User: What is the target, and which sequences do we start from?
Target: MQNPNIDYGGRLERVATALNGDKDIYNTAFFLNPKKKLMELSGKQYTDVLKSFRIILDHVRAATFLINDGAEPANSDAGYITRRLLRRAIRAGKKIGIQGSFVGELSEVYIDEATAYEDLIGNKKKVIEIVNKEENLFYRTLQQGEFEIQNILRIRVKLQVQMPFVFTKHMGFPWS
Starting antibody, heavy-chain then light-chain variable domain: VH: EVQLQQSGPELVKPGASVKISCKASGYIFTLYDMNWMKQSPEKSLEWIGEIDPYDGYITDNQKFKAKATLTVDKSSSTAYMQLKSLTSEDSAVYYCARRPLNYWGQGTSVTVSS VL: DIVLTQSPASLAVSLGQRATISCRASESIDGLLGGTFQWYQQKPGQPPKVLIYAATKLHSGVPARFSGSGSGTDFSLNIHPVEEDDIAMYFCQQESDLRTTFGGGTKLEIK

Predicted structure:
């Protein structure tokens, strides 16, 4: 029996329903350890930042299962939904003060506790790599926008004889 | 069937504001970003920005940041774009489109004349 | 910004022949975060309609005489055989996490 808790064919609508409907699901044993991990990562209590926590908990779980089913983040098809779920979770994490990447660590908790799902457990490394790659790409997109604005301002005040070392390196994205 | 229905044509004076609506149907409004484009007679299409209807997050074109304000009303599945401080340069057809950009509204003509 | 340069700006083709429209990106689309590439058709008084998405994938309901090719910086739209219904403006477009940009357009006419 594959994934008895979620209908794969209706997963996205079920996530939307959960966000609207019932805080009892976030107090269940299934969310206990993901919730504790998220409290560690954020330094926040679940009851103080309910909306953001629920978004992160549901979206990272849904994205983990979607990636395992082959819907890798993309700009089209089913991967578009995976991408939007991850990016909403990332934005919610930033809103509550999480610094740096976190969704891979949370996804790992879900996978480690999914003992009944042999295919997901067997795909653990691949799923986490895909999640981490998407989060890194999203952060670089945000930083690139800020970096380009600052580099334009810095170039206007630079001396003619010297190319900005930072401009050349960052436009090539050595840390991306 | 996915449909995006925009509000009707606007004829306005310079300096005024206009608010264009885009009502979505046939899909879950909060799962897809909403985009806005400008098409003037002498120019190709220009992207104004996008809004995530789930949380209101906006990614915009710096060129339009002071000109356009994007909002949504989740309860009515409607996206809005307000254009302010209108000049003749703002006379164009404005489109909403769902990302991925394969569903477009019918367009809203805005004419700014003295 | 990623600049998309379409060529030609205007194209006249005989019925039944092949029309080829080119689009060159100022940076590789393959390197853009979340980047993808589309072709649109626009008839007078209508919004653009997608023909090709993800550079090569035919949108539902679009005739098979339309095809897209290319990657990186160089993309092409092919129409073969050209029919009278194909008289329109054609735009290339890229989407990314930073911005969306469009080509300047190509007018297709029947000679």
């Amino acid at each position: 029996m594959q994934n008895p808790n979620i209908d794969y064919g209706g997963r996205l609508e079920r996530v939307a329903t959960a966000l609207n409907g019932d805080k009892d699901i976030y107090n269940t044993a299934f969310f206990l350890n993901p919730k504790k991990k998220l409290m560690e990562l954020s330094g926040k209590q679940y009851t103080d930042v309910l909306k953001s926590f629920r978004i992160i908990l549901d979206h990272v779980r849904a994205a983990t299962f979607l990636i395992n089913d082959g819907a890798e983040p993309a700009n089209s098809d089913a991967g578009y939904i995976t991408r939007r779920l991850l990016r909403r979770a990332i934005r919610a994490g930033k809103k509550i003060g999480i610094q740096g990447s976190f969704v891979g660590e949370l996804s790992e908790v879900y996978i480690d506790e999914a003992t009944a799902y042999e295919d997901l457990i067997g795909n653990k490394k691949k799923v986490i790599e895909i999640v981490n790659k998407e989060e890194n790409l999203f952060y670089r997109t945000l930083q690139q926008g800020e970096f380009e604005i600052q580099n334009i301002l810095r170039i206007r005040v630079k001396l003619q004889v010297q190319m900005p070392f930072v401009f050349t390196k960052h436009m090539g994205f050595p840390w991306s | 069937e996915v449909q995006l229905q925009q509000s009707g044509p606007e004829l306005v004076k310079p300096g005024a504001s206009v608010k264009i609506s885009c009502k979505a149907s046939g899909y879950i409004f909060t799962l897809y970003d909403m985009n806005w484009m400008k098409q003037s007679p002498e120019k190709s299409l220009e992207w104004i920005g996008e809004i995530d209807p789930y949380d209101g997050y906006i990614t915009d074109n710096q060129k339009f940041k002071a000109k356009a304000t994007l909002t949504v009303d989740k309860s009515s599945s409607t996206a809005y774009m307000q254009l302010k401080s209108l000049t003749s340069e703002d006379s164009a057809v404005y489109y909403c489109a769902r990302r991925p950009l394969n569903y477009w509204g019918q367009g809203t003509s805005v004419t700014v004349s003295s | 910004d990623i600049v998309l340069t379409q060529s030609p700006a205007s194209l006249a083709v005989s019925l039944g022949q092949r029309a080829t429209i080119s689009c060159r990106a100022s940076e590789s689309i393959d390197g853009l975060l979340g980047g993808t590439f589309q072709w649109y058709q626009q008839k007078p008084g209508q919004p653009p309609k997608v023909l090709i998405y993800a550079a090569t994938k035919l949108h539902s309901g679009v005739p098979a005489r339309f095809s897209g090719s290319g990657s990186g910086t160089d993309f092409s739209l092919n129409i073969h055989p050209v029919e009278e219904d194909d008289i329109a403006m054609y735009f290339c477009q890229q989407e990314s996490d930073l911005r969306t940009t469009f080509g300047g357009g190509t007018k297709l006419e029947i000679k």

Reply: It is the alanyl-transfer RNA synthetases family profile domain-containing protein from Paenibacillus dendrobii, possibly one domain of it. Enzymes of this family attach alanine to its transfer RNA. Structures and outcomes here are all computed: a model predicts each complex, and its interface score, not a laboratory assay, decides whether a variant ranks higher or lower. Residues are numbered sequentially along each chain.

User: What does the antibody face on the target?

Reply: Mostly helical surface rich in arginine (target Arg84, Arg87, Arg88 and Arg91), with Tyr80 and Ile81 alongside and a polar loop at Asn75, Ser76 and Asp77. In the starting model, heavy-chain Asp33, Asp52 and Asp55 and light-chain Asp97 form salt bridges with the arginines, while heavy-chain Tyr32 lies against Tyr80 and Ile81.

User: Does combining heavy-chain T30I, L31T and Y32Q, all in CDR-H1, confer improved recognition of the target?

Reply: No, predicted recognition worsens. Before the change, Thr30 makes a backbone hydrogen bond to target Arg88, Leu31 makes only light contact, and Tyr32 covers Tyr80 and Ile81. The variant has no reliably modelled pose, so its new contacts can't be read. One plausible reason is that glutamine lacks the aromatic ring that tyrosine offers Tyr80. The working design remains the starting antibody.

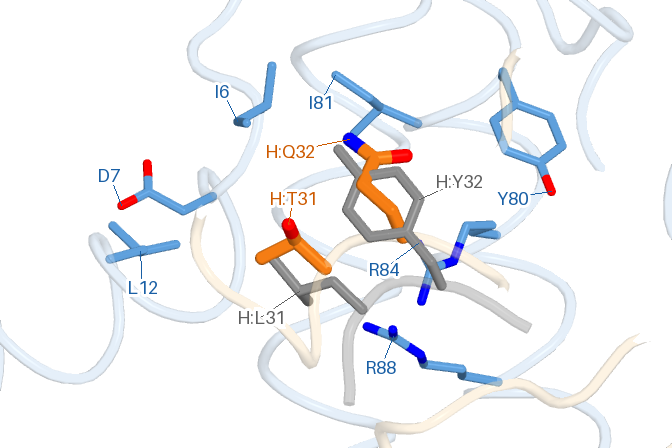
Heavy-chain L31T and Y32Q in close-up, with the old side chains gray, the new ones orange and target residues, including Tyr80, Ile81 and Arg88, blue. In every panel, a dashed line is a polar contact in that particular model; the text follows the consensus of the predictions, so the two can differ.

User: If heavy-chain L31Y and Y32K plus light-chain L98N were the only differences from the working design, would binding remain the same?

Reply: No, it would decrease by a large margin, according to the prediction. Heavy-chain Tyr32 again loses its place on Tyr80 and Ile81, and light-chain Leu98, in CDR-L3, had rested on target Thr141. The model gives no dependable new contacts. Lysine at position 32 probably suits this site poorly, since it brings positive charge towards a surface already full of arginine. The substitutions are not kept.

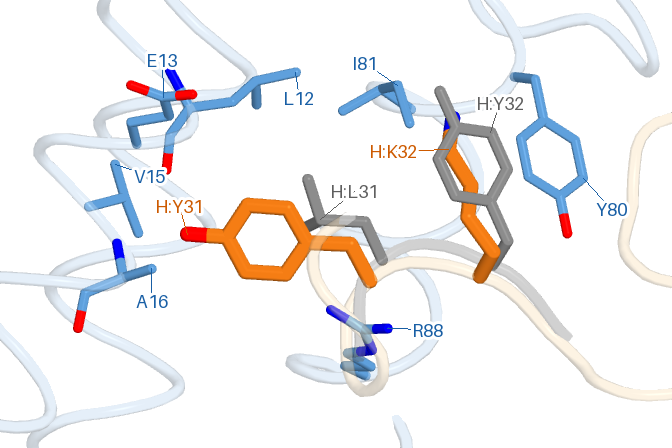
Heavy-chain L31Y and Y32K, with the variant laid onto the earlier design's pose, near target Leu12, Tyr80, Ile81 and Arg88.

User: What happens to binding of the target when the binder carries heavy-chain D52E, Y54L and R99K?

Reply: Binding probably deteriorates, on the model's ranking. In CDR-H2, Asp52 bridges target Arg84, Arg88 and Arg91, and Tyr54 packs against Ile55 and Arg88. In CDR-H3, Arg99 contacts Tyr80. D52E keeps the negative charge, so charge alone doesn't explain the loss; the longer side chain may fit less well among the arginines. With no trustworthy pose, that stays a guess. The starting antibody is still the working design.

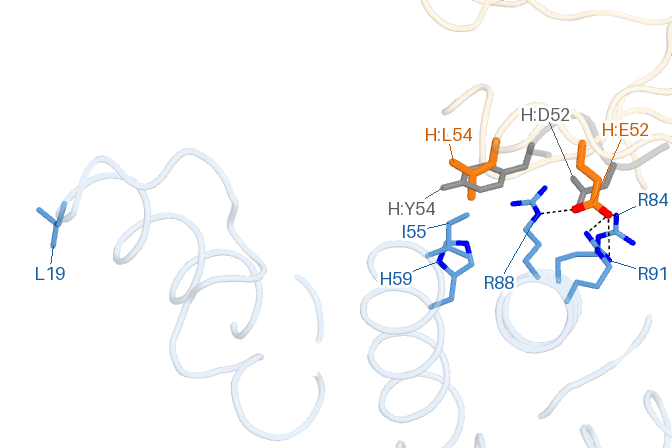
Heavy-chain D52E and Y54L beside target Ile55, Arg84, Arg88 and Arg91.

User: Is the effect of heavy-chain L31V with light-chain L33N and T36K on affinity positive, negative, or null?

Reply: Negative, by prediction. Light-chain Leu33, in CDR-L1, sits on target Leu137 and Thr141, and Thr36 touches Asn75; heavy-chain Leu31 adds little. L33N puts a polar group where a greasy one met Leu137, which may be part of the cost. The variant's contacts are too uncertain to separate the three substitutions, and none is adopted.

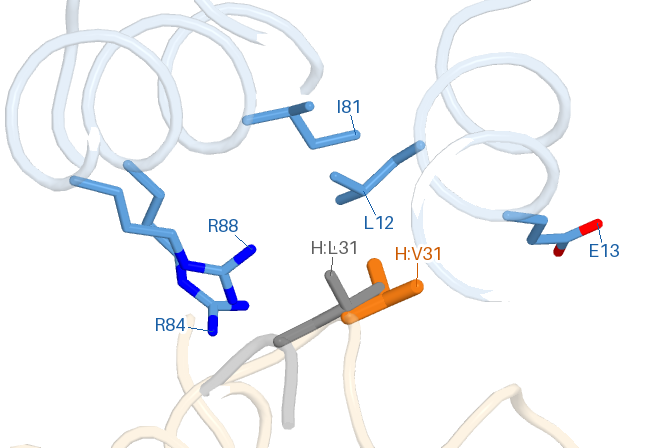
Heavy-chain L31V near target Leu12, Glu13, Ile81, Arg84 and Arg88.

User: Is it true that heavy-chain I28T, Y54F and R99G with light-chain T36D would leave binding to the target unaffected?

Reply: No, binding would rise, the model predicts. Heavy-chain Phe54 keeps the packing on Ile55 and Arg88 that Tyr54 had, so the hydroxyl seems dispensable there. Gly99 gives up most of the old contact with Tyr80, and light-chain Asp36 still packs on Asn75. Residue 28 has no steady contact either way. Removing Arg99 takes a positive charge away from an arginine-rich surface, which may help, but the four changes came together and none can claim the gain. All four enter the working design.

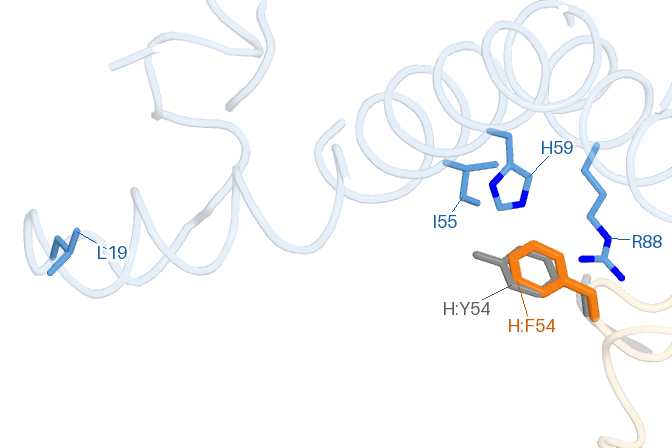
Heavy-chain Y54F with target Leu19, Ile55, His59 and Arg88.

User: Does the trio of heavy-chain L31G, Y57T and P100F confer improved recognition of the target?

Reply: No, recognition worsens greatly in the prediction. Tyr57, in CDR-H2, had packed on target Arg91, and Pro100, in CDR-H3, on Asn75 and Tyr80. Threonine is much smaller than tyrosine and would cover less of Arg91, whereas phenylalanine may be too bulky for the proline's spot. The complex isn't modelled with confidence, so the blame can't be divided. The working design is unchanged.

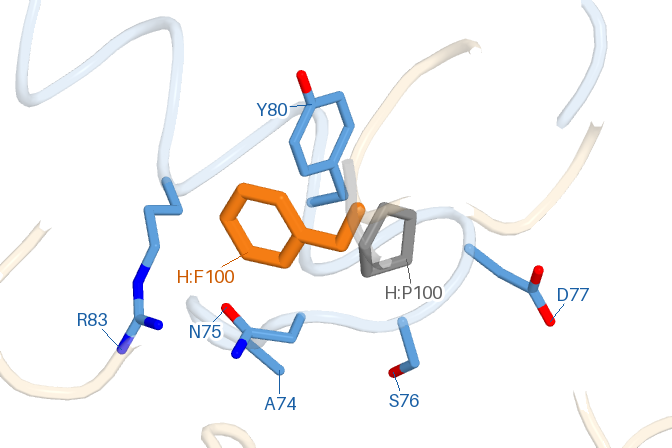
Heavy-chain P100F near target Asn75, Ser76, Asp77, Tyr80 and Arg83.

User: If heavy-chain Y57N and P100I plus light-chain G35Y were the only differences from the working design, would binding remain the same?

Reply: No, a steep decrease is predicted. The same two heavy-chain contacts, Tyr57 on Arg91 and Pro100 on Asn75 and Tyr80, are put at risk, and light-chain Gly35, which grazes Asn75, becomes a large tyrosine. Crowding in CDR-L1 is one possible reason. No firm pose emerges to test it, and the variant is set aside.

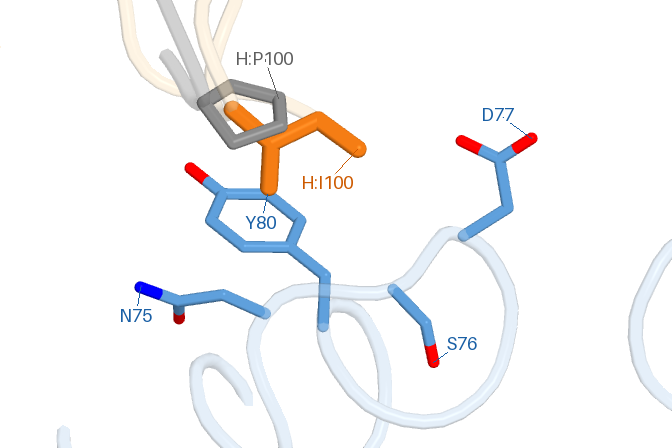
Heavy-chain P100I near target Asn75, Ser76, Asp77 and Tyr80.

User: What happens to binding of the target when the binder carries heavy-chain Y32F, G99V and P100V with light-chain D30N?

Reply: Binding probably deteriorates badly, by the model's estimate. Tyr32 had packed on Tyr80 and Ile81, and Pro100 on Asn75 and Tyr80, while Gly99 made slight contact and light-chain Asp30 none that lasts. Y32F keeps the ring, so lost aromaticity can't be the explanation; the added bulk at Gly99 is another candidate. The contacts leave this unsettled, and the previous design carries on.

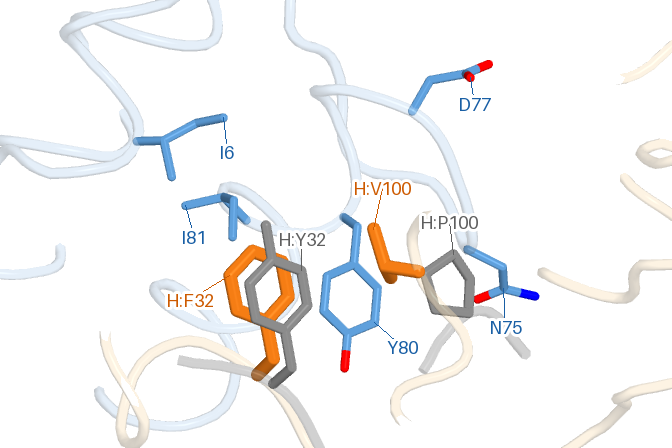
Heavy-chain Y32F and P100V near target Asn75, Tyr80 and Ile81.

User: Is the effect of heavy-chain E50I with Y57P on affinity positive, negative, or null?

Reply: Negative, and strongly so in the prediction. Glu50, in CDR-H2, holds a salt bridge with target Arg84, which uncharged isoleucine can't make. Y57P also removes the aromatic side chain that lay on Arg91. Losing both probably hurts, though the pair can't be split. Neither substitution is carried forward.

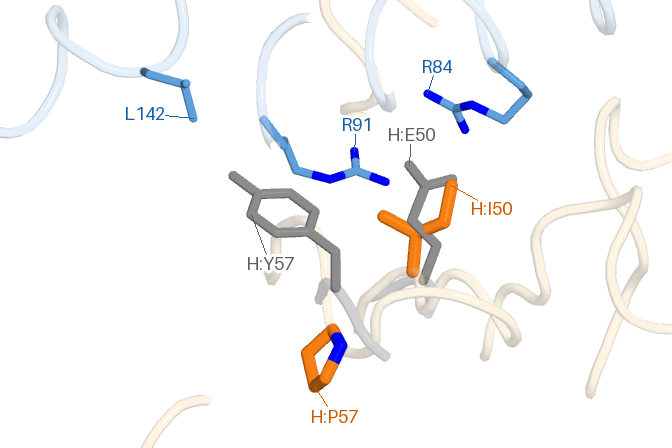
Heavy-chain E50I and Y57P, with the variant laid onto the earlier design's pose, near target Arg84, Arg91 and Leu142.

User: Is it true that heavy-chain D33G with light-chain L98D would leave binding to the target unaffected?

Reply: No, binding would rise, according to the model. Heavy-chain Asp33 gives up its salt bridge with Arg84, but Gly33 keeps the backbone hydrogen bond to Tyr80. Light-chain Leu98 had packed on Arg87, Phe138 and Thr141; Asp98 instead forms a salt bridge with Arg87. The pose shifts, and heavy-chain Leu31 gains a backbone hydrogen bond to Arg88. Opposite charge at Arg87 is a likely contributor, not a proven one. Both substitutions join the working design.

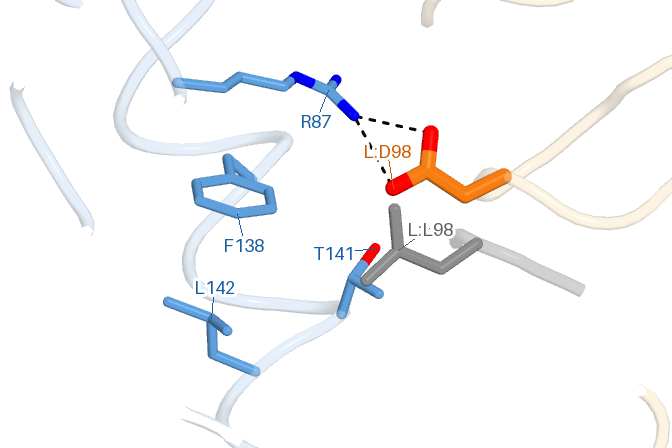
Light-chain L98D near target Arg87, Phe138, Thr141 and Leu142.

User: Does heavy-chain Y32M, D52N and Y103Q with light-chain Y53T confer improved recognition of the target?

Reply: No, predicted recognition worsens sharply. D52N removes the negative charge that had bridged Arg84, Arg88 and Arg91, a likely cost. Tyr32 on Tyr80 and Ile81 is lost as well, and so is light-chain Tyr53, a framework residue that packs on Ser76 and Asp77 and hydrogen-bonds to Asp77. Heavy-chain Tyr103 had no steady contact. The model offers no clear replacement contacts, and the working design stands.

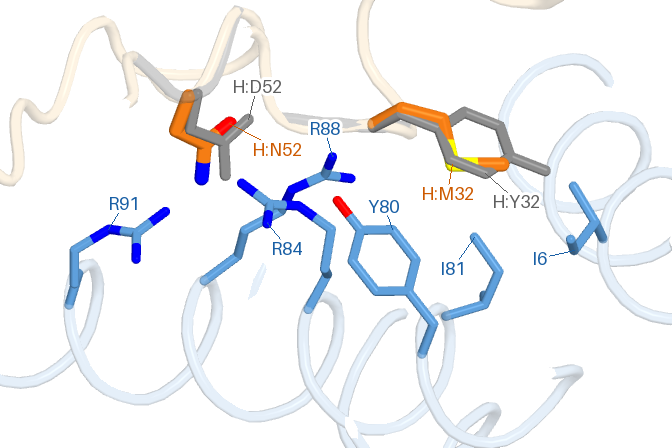
Heavy-chain Y32M and D52N, with the variant laid onto the earlier design's pose, near target Tyr80, Ile81, Arg84, Arg88 and Arg91.

User: If light-chain L32S, E95Y and D97N were the only differences from the working design, would binding remain the same?

Reply: No, it would increase, the model predicts. Ser32, in CDR-L1, keeps the backbone hydrogen bond to target Lys133 that Leu32 made. In CDR-L3, Tyr95 now packs on Asn75, which Glu95 only grazed, and residue 97 makes slight contact before and after. Asp36 gains a hydrogen bond to Asn75, while Gly34 loses its backbone one. The broader tyrosine surface may help, but the credit is shared. All three substitutions are kept.

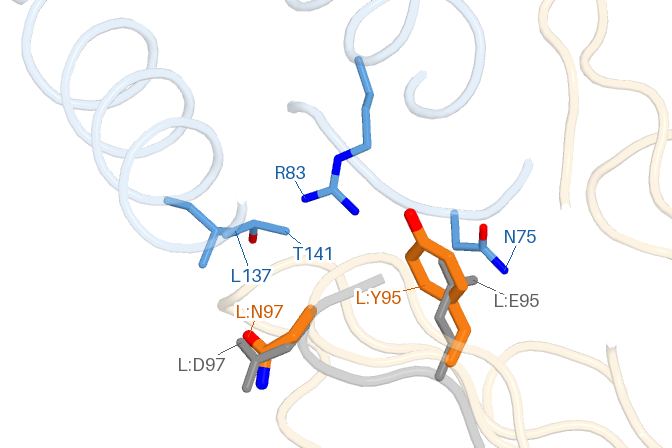
Light-chain E95Y and D97N near target Asn75, Arg83, Leu137 and Thr141.

User: What happens to binding of the target when the binder carries heavy-chain D52K with light-chain G34F and N97L?

Reply: Binding probably deteriorates by a wide margin, in the model's view. Lysine replaces the aspartate that bridged Arg84, Arg88 and Arg91, so like charges would now face each other, the likeliest reason. Light-chain Gly34, which makes a backbone hydrogen bond to Arg83, also becomes bulky phenylalanine. The pose is too unsure to apportion the loss, and the design before it is retained.

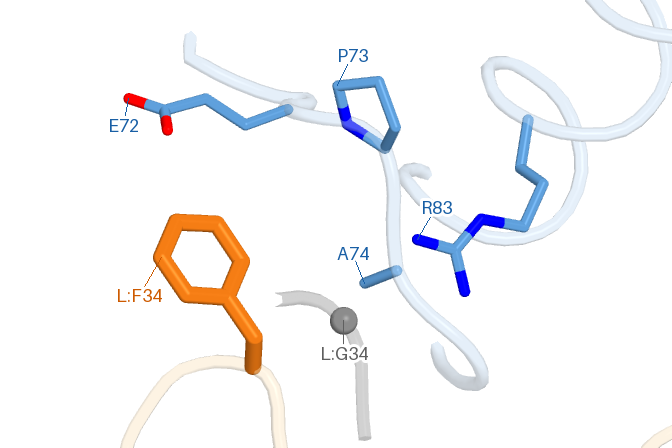
Light-chain G34F, with the variant laid onto the earlier design's pose, near target Glu72, Pro73, Ala74 and Arg83.

User: Is the effect of heavy-chain G33D, Y57N and P100D with light-chain K57R on affinity positive, negative, or null?

Reply: Negative, by prediction. Heavy-chain Asp33 regains a salt bridge with Arg84, yet Glu50 and Asp52 lose theirs with that same arginine, so the acids may compete for it. Asn57 still packs on Arg91, but Asp100 makes weaker contact than Pro100 did. Light-chain Arg57, in CDR-L2, loses the salt bridge that Lys57 made with Asp77. The pose moves too, and none of these substitutions is adopted.

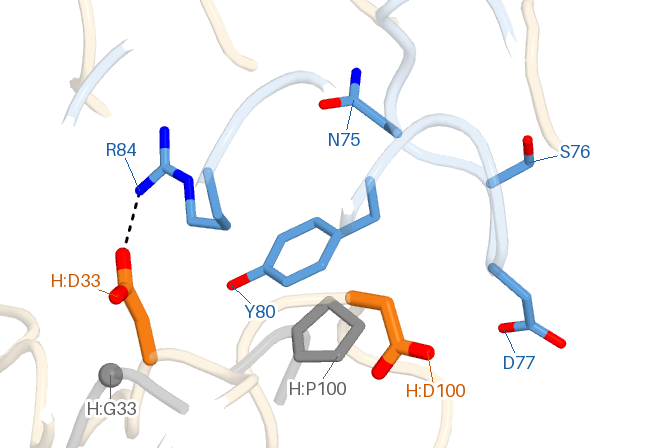
Heavy-chain G33D and P100D near target Asn75, Ser76, Asp77, Tyr80 and Arg84.

User: Is it true that heavy-chain L31I, F54Y and G99R with light-chain D98I would leave binding to the target unaffected?

Reply: No, binding would drop a long way, on the computed ranking. Light-chain Ile98 packs on Phe138 and Thr141 but can't replace Asp98's salt bridge with Arg87, a probable cost. Heavy-chain Arg99 gains packing on Tyr80, while Pro100 loses its contacts with Asn75 and Tyr80. Tyr54 no longer reaches Leu19 and His59 as Phe54 did, and Ile31 trades Glu13 for Gly9. The pose shifts, and the working design stays put.

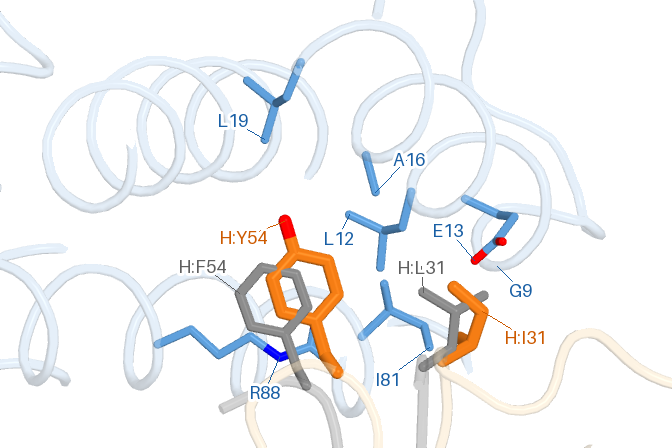
Heavy-chain L31I and F54Y near target Gly9, Leu12, Glu13, Ala16, Leu19 and Arg88.

User: Does heavy-chain Y32L with light-chain Y53D confer improved recognition of the target?

Reply: No, recognition worsens in the prediction. Heavy-chain Leu32 still packs on Tyr80 and Ile81, and Leu31 even gains contact with Ile81. Light-chain Asp53, however, loses everything Tyr53 had at Ser76 and Asp77. An aspartate facing Asp77 would meet like charge, a reasonable explanation, although the pose also shifts. The substitutions are dropped.

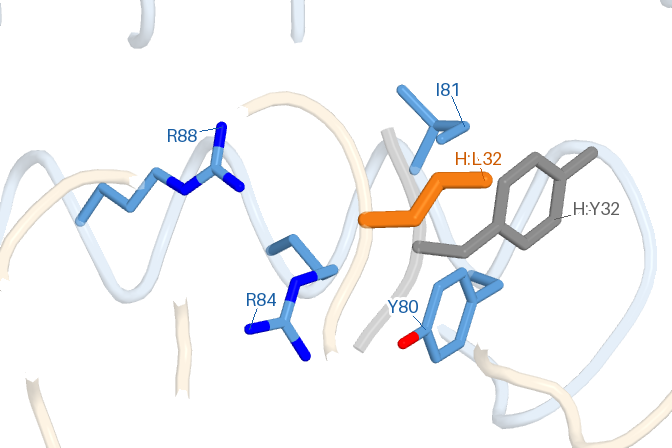
Heavy-chain Y32L near target Tyr80, Ile81, Arg84 and Arg88.

User: Which design ranks best overall?

Reply: The variant that took up light-chain L32S, E95Y and D97N, on top of the earlier gains. It is predicted to bind far better than the starting antibody, with a confidently modelled interface; whether it really binds is unknown.
Best design, heavy-chain then light-chain variable domain: VH: EVQLQQSGPELVKPGASVKISCKASGYTFTLYGMNWMKQSPEKSLEWIGEIDPFDGYITDNQKFKAKATLTVDKSSSTAYMQLKSLTSEDSAVYYCARGPLNYWGQGTSVTVSS VL: DIVLTQSPASLAVSLGQRATISCRASESIDGSLGGDFQWYQQKPGQPPKVLIYAATKLHSGVPARFSGSGSGTDFSLNIHPVEEDDIAMYFCQQYSNDRTTFGGGTKLEIK

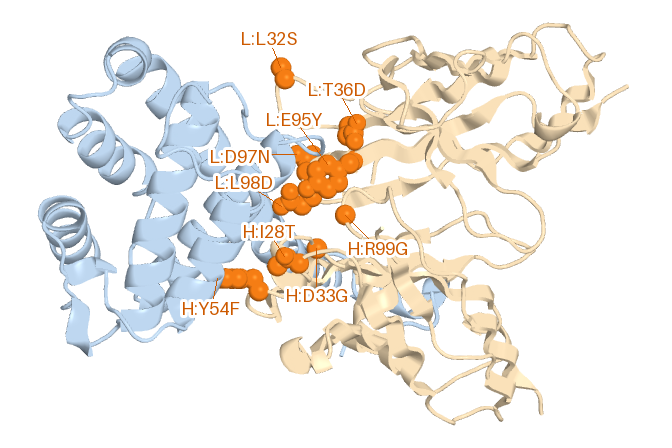
The whole final complex, with the target pale blue, the binder pale orange and the side chains that differ from the start as orange spheres.

User: So what does this target want from a binder?

Reply: The predictions favor acids placed against the arginines. Heavy-chain Asp52 faces Arg84, Arg88 and Arg91, and glutamate, asparagine and lysine there all came in variants that ranked lower. Heavy-chain Glu50 serves Arg84, Asp55 serves Arg91, and light-chain Asp98 serves Arg87. More acid isn't always better: heavy-chain position 33 does well as glycine, keeping its backbone bond to Tyr80.

They also favor aromatic side chains at set places: heavy-chain Tyr32 on Tyr80 and Ile81, Phe54 on Ile55 and Arg88, and Tyr57 on Arg91, with light-chain Tyr53 and Tyr95 by the Asn75 to Asp77 loop. Heavy-chain Pro100 is best left alone, as larger, greasy or acidic replacements all sat in weaker variants. Light-chain Asp36 suits Asn75, and Lys57 suits Asp77.

What to avoid is positive charge facing the arginines, acid facing Asp77, and bulk at heavy-chain Gly99 or light-chain Gly34 and Gly35. Most of these substitutions were tried in company, so each lesson is a lead to test singly, not a settled rule.